The target is the DRBM domain of ribonuclease 3 from Azorhizobium caulinodans.

Target sequence: DPKTVLQEWAQARGLPPPVYRDVERSGPDHAPRFRVAVDLPGLECAEAEGGSKQTAQKAAASAFLAREGV

Starting minibinder sequence: QSLRDYILWWPRYLPKNLSDESIIAAIVYLFNRAVEEGDKEAIALLERVIDGTLDFLRRNNPHLVDEVKRRRREFRRRLRQRPQ

Predicted complex (target, then binder):
């Protein structure tokens, strides 16, 4: 689970837990899209979309990890 | 990264529509760090930041207020139990 991997990555670096924020909700009510960002202090955020908040959070964590070479 | 840096970081992110889980995780992290390594100045700063957090949550996430208050009481209890 990329959220767990990112949390452990942050902990190993002495950073606080990542925070997830809701950026945007779009699309029709029966097929919504959620855009989410994940933040850590001192690092650029990563954003992703998904059909649920949890899916978008996982995708944002994955994008963050890929950018950091993890 | 100093504890003061993380205490000051938190208010910048709180108004950014954070998930409930992120709010609680961040607060727990700050309380734990303050118990482990906080000097009087850092603890006083954190107390003021938590006052502001509760004011924000009363308006924006009222369902979290009681949990944060409970964790604050535990934090204060842990501070009193620290070795001198």
């Amino acid at each position: 689970d990329p959220k767990t991997v990112l949390q452990e990555w942050a902990q190993a670096r002495g950073l606080p837990p990542p925070v997830y924020r809701d950026v945007e909700r779009s699309g029709p009510d029966h097929a919504p899209r959620f855009r989410v960002a994940v933040d850590l202090p001192g690092l650029e955020c990563a954003e992703a979309e998904g059909g649920s908040k949890q899916t978008a959070q996982k995708a944002a964590a994955s994008a963050f990890l890929a950018r950091e070479g993890v | 990264q100093s504890l003061r840096d993380y205490i000051l970081w938190w208010p910048r992110y709180l108004p950014k529509n954070l998930s409930d889980e992120s709010i609680i995780a961040a607060i727990v992290y700050l309380f734990n760090r303050a118990v482990e390594e906080g000097d009087k100045e850092a603890i006083a700063l954190l107390e003021r930041v938590i006052d502001g957090t509760l004011d924000f949550l009363r308006r924006n996430n009222p369902h979290l207020v009681d949990e944060v208050k409970r964790r604050r009481r535990e934090f204060r209890r842990r501070l009193r139990q620290r070795p001198q």

All structures and binding effects described here are computed predictions, not measurements.

## Mutant 1

What happens when the starting binder, the first baseline, has leucine 18 changed to phenylalanine?

Result: The modelled interface deteriorates sharply. Binder Leu18 sits in a loop against target Val19 and Arg21, whereas the mutant cannot be placed reliably. The rigid ring may fit poorly here. The baseline stands.

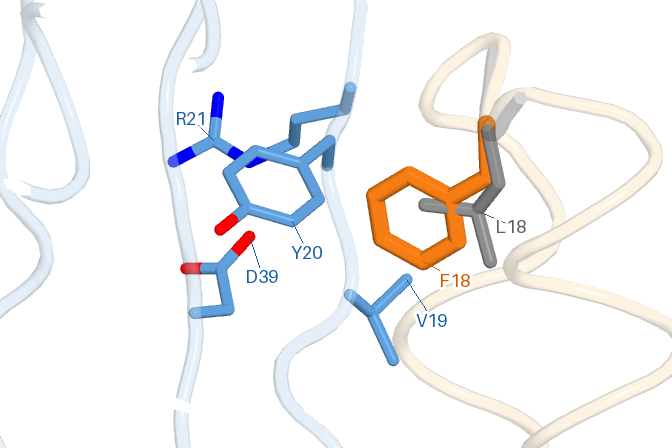
Binder leucine 18 (gray) to phenylalanine (orange), with target Val19, Tyr20, Arg21 and Asp39 (blue). In every panel, a dashed line is a polar contact in that particular model; the description keeps to bonds found in a majority of the models.

## Mutant 2

How does the binder fare with asparagine 17 to aspartate, leucine 18 to isoleucine and tyrosine 29 to isoleucine?

Result: The trio is predicted to diminish binding greatly and is dropped. In the baseline, Asn17 shares a backbone hydrogen bond with target Asp22, while Tyr29, in helix 2, covers target Leu15, Pro16 and Pro17. The mutant has no dependable bound model, and no single mutation can be blamed.

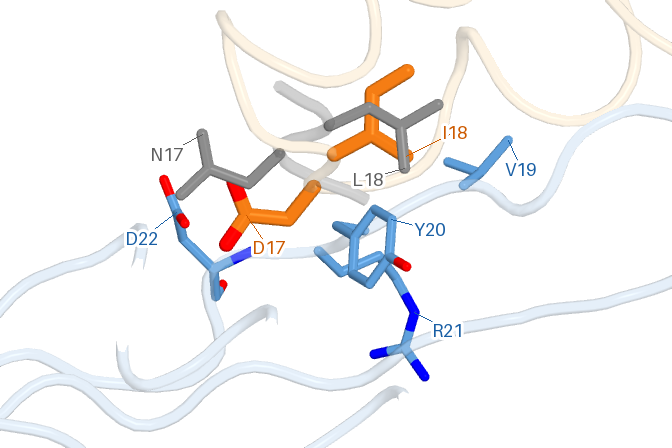
Binder leucine 18 to isoleucine and asparagine 17 to aspartate, with target Val19 through Asp22.

## Mutant 3

What follows from changing binder lysine 16 to leucine?

Result: The modelled interface improves, and Leu16 enters the baseline. Both side chains reach from the loop to target Arg21, so leucine may help by keeping that contact without bringing positive charges together. Binder Tyr6 meanwhile loses its hydrogen bond to the target's Gly14 backbone.

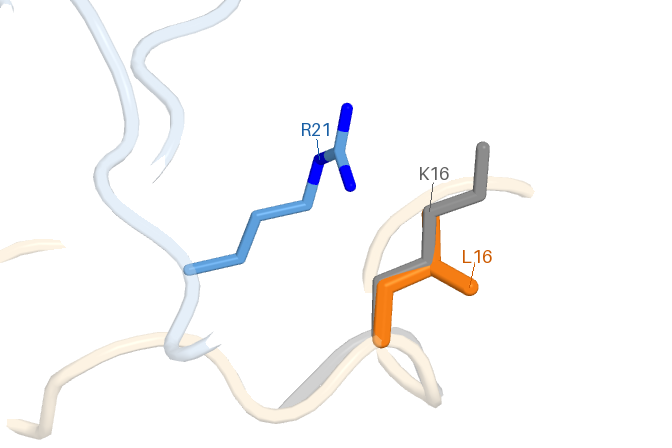
Binder lysine 16 to leucine, with target Arg21.

## Mutant 4

What if the binder combines proline 11 to glycine, tyrosine 29 to tryptophan and phenylalanine 56 to tryptophan?

Result: This is expected to reduce affinity markedly, so the baseline holds. Binder Trp29 covers the same patch as tyrosine, its hydrogen bond shifting along the target backbone from Gly14 to Leu15. Binder positions 11 and 56, in helices 1 and 3, make no lasting target contact before or after. Binder Trp9 and Tyr13 even gain interactions, so the contacts leave the loss unexplained.

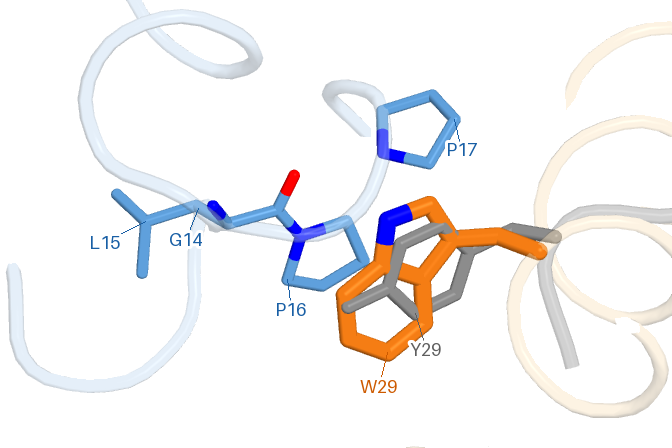
Binder tyrosine 29 to tryptophan, with target Gly14 through Pro17.

## Mutant 5

How do leucine 16 to proline, alanine 26 to leucine and tyrosine 29 to lysine affect the binder?

Result: Predicted binding falls steeply, and none is kept. No trustworthy complex emerges. Proline may distort the binder loop beside target Arg21, and lysine may suit the target's nonpolar Leu15, Pro16 and Pro17 poorly, but the effects are not separated.

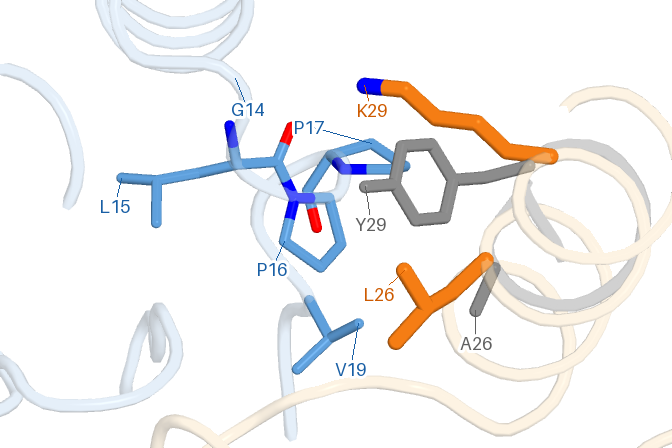
Binder tyrosine 29 to lysine and alanine 26 to leucine, overlaid on the baseline's pose, with target Gly14 through Pro17 and Val19.

## Mutant 6

What does binder leucine 18 to asparagine do?

Result: It is expected to reduce affinity severely and is discarded. The binder's placement becomes uncertain. Asparagine is near leucine in size but polar; together with the phenylalanine result, this suggests that contact with target Val19 and Arg21 depends on both shape and hydrophobicity.

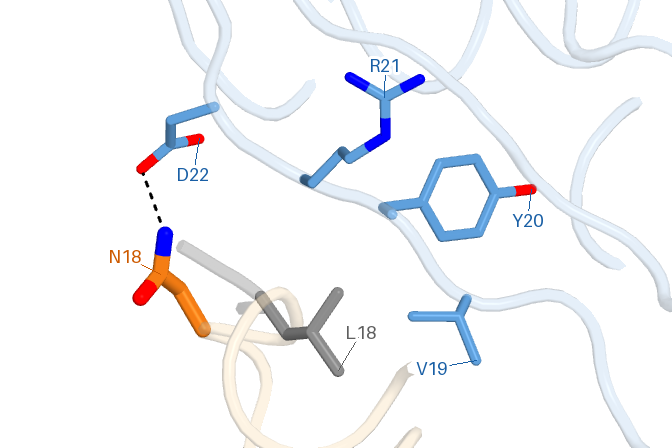
Binder leucine 18 to asparagine, with target Val19 through Asp22.

## Mutant 7

What comes of serine 22 to alanine in the binder's helix 2?

Result: The modelled interface deteriorates badly, so serine stays. It touches target Val19 and hydrogen bonds to the target's Tyr20 backbone. With alanine, no convincing bound arrangement appears, plausibly because the hydroxyl is gone.

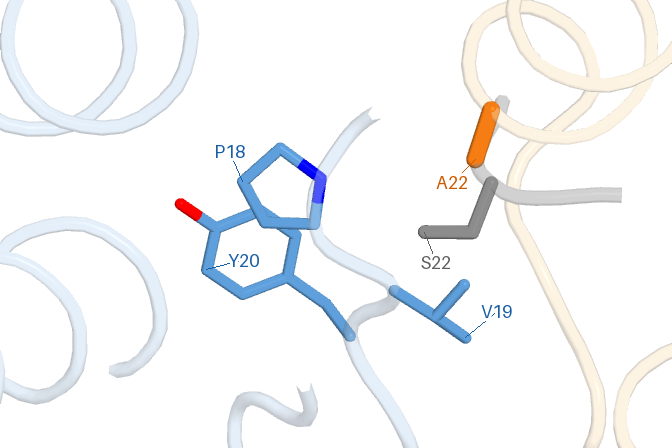
Binder serine 22 to alanine, with target Pro18, Val19 and Tyr20.

## Mutant 8

One turn along that helix, what is the effect of alanine 26 to tyrosine?

Result: The mutation is predicted to boost binding greatly and joins the baseline. Alanine only grazes target Pro17 and Val19, whereas tyrosine rests against target Pro16 and Val19, probably filling space that a methyl group leaves open. Binder Trp9 also gains contact with target Asp39.

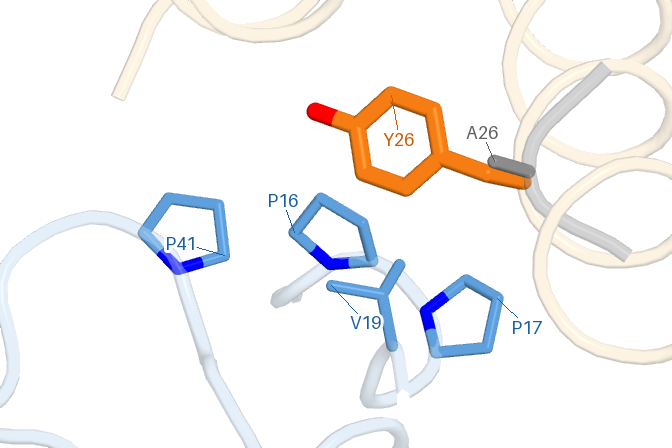
Binder alanine 26 to tyrosine, with target Pro16, Pro17, Val19 and Pro41.

## Mutant 9

With Tyr26 present, how does the binder respond to leucine 16 to lysine?

Result: Expected affinity drops, and leucine remains. Either residue contacts target Arg21. This reversal agrees with mutant 3 and supports the inference that a positive charge is unwelcome beside the arginine.

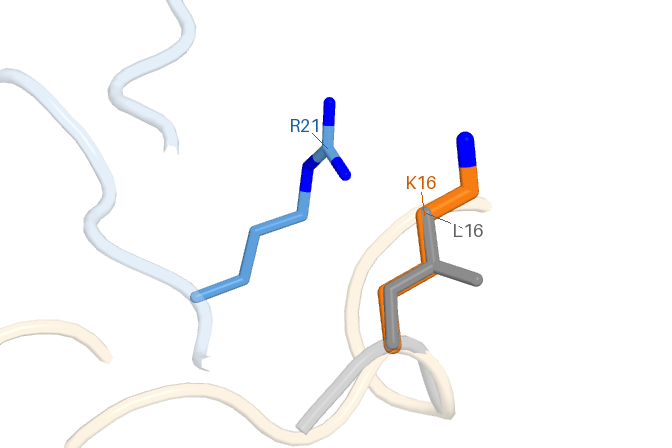
Binder leucine 16 to lysine, with target Arg21.

## Mutant 10

What about tyrosine 6 to phenylalanine, leucine 16 to isoleucine and alanine 25 to threonine in the binder?

Result: The modelled interface deteriorates substantially, leaving the baseline unchanged. All three positions keep their target partners: Pro16 and Pro41 for position 6, which adds Leu15; Arg21 for position 16; and Pro17 for position 25. Binder Glu21 gains a salt bridge to target Lys3, but binder Tyr29 loses its hydrogen bond to target Gly14 and its contact with Leu15. Threonine's branching may sit awkwardly in helix 2, though it is not tested alone.

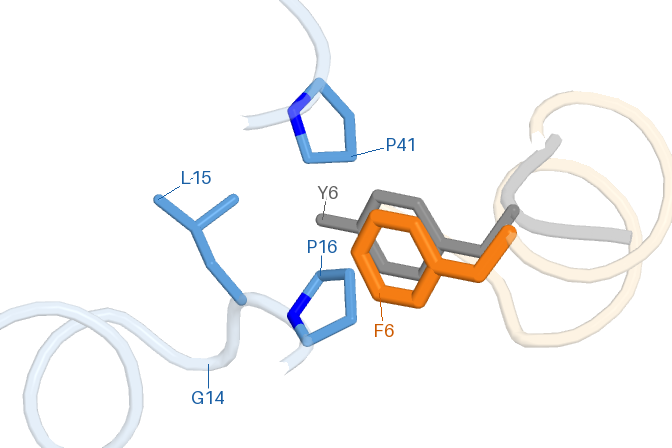
Binder tyrosine 6 to phenylalanine, with target Gly14, Leu15, Pro16 and Pro41.

## Mutant 11

How does binder serine 22 to valine turn out?

Result: It is predicted to diminish binding drastically and is set aside. The binding geometry becomes unreliable. Like alanine, valine lacks a hydroxyl, which again points to the importance of serine's hydrogen bond to target Tyr20.

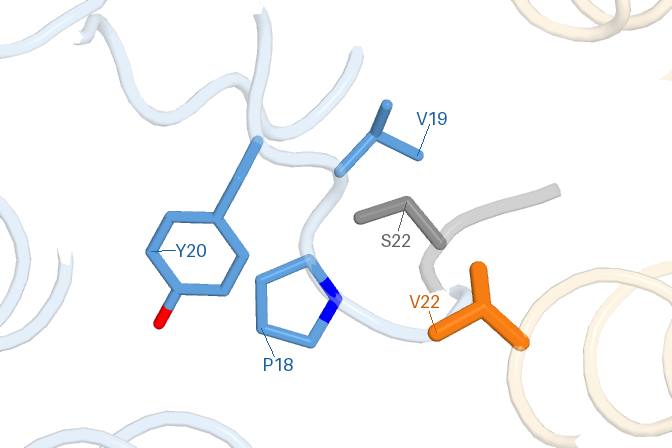
Binder serine 22 to valine, with target Pro18, Val19 and Tyr20.

## Mutant 12

Where do tyrosine 6 to isoleucine, tryptophan 10 to phenylalanine and tyrosine 29 to tryptophan take the binder?

Result: Expected affinity is far lower, so the baseline continues. In binder helix 1, position 6 loses target Pro41, position 10 loses its faint touch on target Val19, and Trp9 loses target Val19 and Asp39. Binder Trp29 again hydrogen bonds to target Leu15. The helix 1 losses may outweigh new contacts from binder Gln1 and Tyr13.

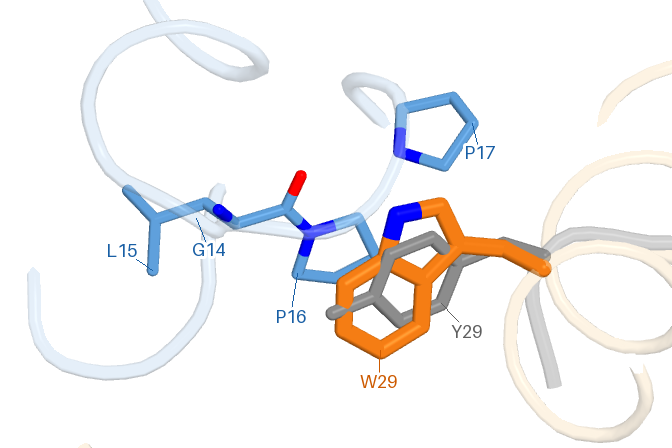
Binder tyrosine 29 to tryptophan, with target Gly14 through Pro17.

## Mutant 13

What happens with binder tyrosine 6 to phenylalanine, tyrosine 13 to methionine and tyrosine 29 to tryptophan?

Result: The combination is expected to enhance affinity and becomes the baseline. Binder Phe6 adds target Leu15, Met13 keeps helix 1 against target Asp39, and Trp9 gains target Leu40. Binder Trp29 covers target Leu15 through Pro17 without tyrosine's hydrogen bond. Broader nonpolar contact may explain the gain, but no mutation earns individual credit: Phe6 and Trp29 also appear in much poorer mutants.

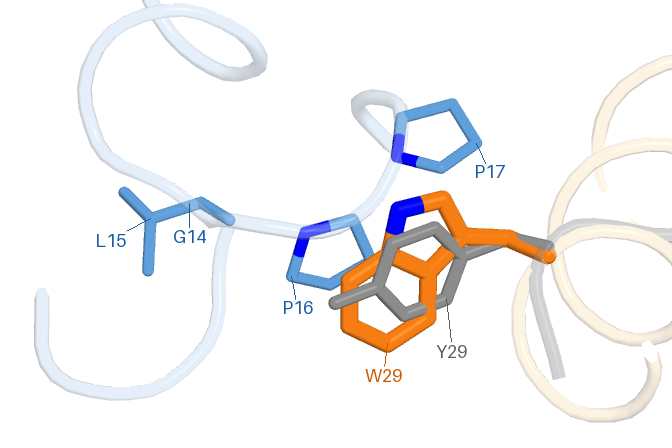
Binder tyrosine 29 to tryptophan, with target Gly14 through Pro17.

## Mutant 14

How does a binder with phenylalanine 6 to serine, asparagine 17 to threonine and leucine 18 to methionine compare?

Result: Its modelled interface deteriorates heavily, and it is not retained. Binder Ser6 merely brushes target Pro16, giving up Leu15 and Pro41. Binder Met18 keeps target Val19 but loses Arg21, while Thr17 preserves the backbone bond to target Asp22. Lost packing at positions 6 and 18 is a likely cause.

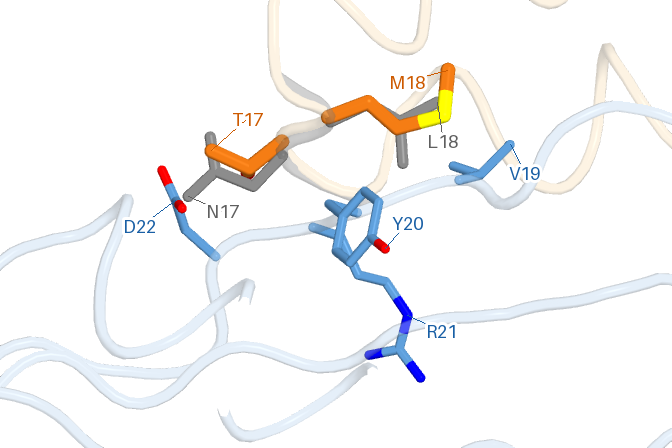
Binder asparagine 17 to threonine and leucine 18 to methionine, with target Val19 through Asp22.

## Mutant 15

What does tryptophan 9 to histidine do in binder helix 1?

Result: The change is predicted to diminish binding, so tryptophan stays. Its large ring spans target Val19, Asp39, Leu40 and Pro41, whereas the smaller, more polar histidine holds no persistent contact, probably for lack of reach. Binder Met13 shifts from target Asp39 to Val19.

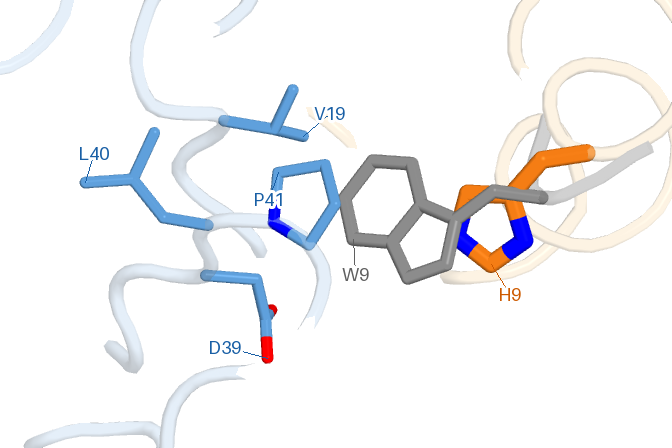
Binder tryptophan 9 to histidine, with target Val19, Asp39, Leu40 and Pro41.

## Mutant 16

At the binder's N-terminus, what follows from glutamine 1 to valine?

Result: Predicted binding is essentially unchanged, and the baseline is kept. Glutamine hydrogen bonds to the target's Pro41 backbone, while valine makes no stable contact. A bond at a chain end, which is often mobile, may contribute little.

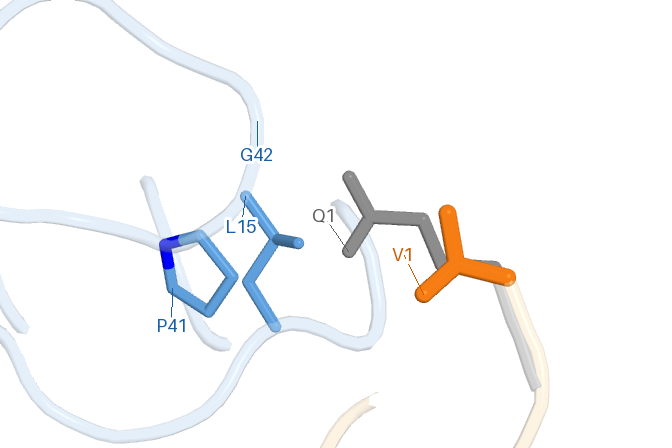
Binder glutamine 1 to valine, with target Leu15, Pro41 and Gly42.

## What the predictions favor

The best design is mutant 13, whose confidently modelled interface is far better than the starting one. It carries the new residues Phe6, Met13, Leu16, Tyr26 and Trp29.

Final sequence: QSLRDFILWWPRMLPLNLSDESIIAYIVWLFNRAVEEGDKEAIALLERVIDGTLDFLRRNNPHLVDEVKRRRREFRRRLRQRPQ

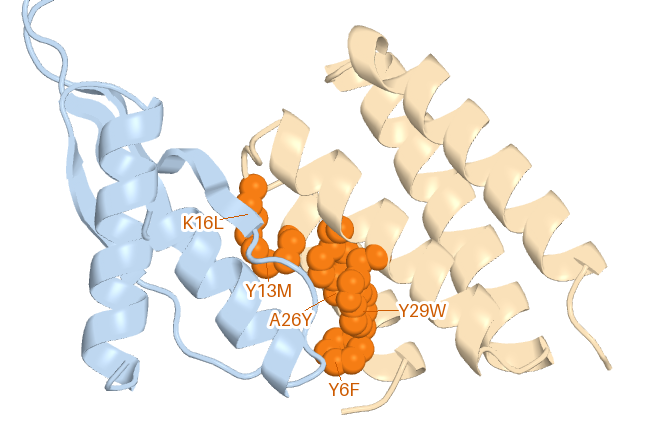
The final complex, with the target pale blue, the binder pale orange and side chains that differ from the start as orange spheres.

The predictions favor broad aromatic coverage of the target's nonpolar Leu15, Pro16, Pro17, Val19 and Pro41, supplied by binder Phe6, Trp9, Tyr26 and Trp29. Single mutations support Trp9 and Tyr26, while Phe6, Trp29 and the nonaromatic Met13 are supported only as a group.

Along the target's Val19 to Asp22 strand, they favor backbone hydrogen bonds from binder positions 17 and 19, a serine at 22 to bond with target Tyr20, and leucines at 16 and 18 against target Arg21.

They argue against giving the binder lysine at 16, phenylalanine or asparagine at 18, alanine or valine at 22, or a much smaller side chain at 9, 26 and probably 6.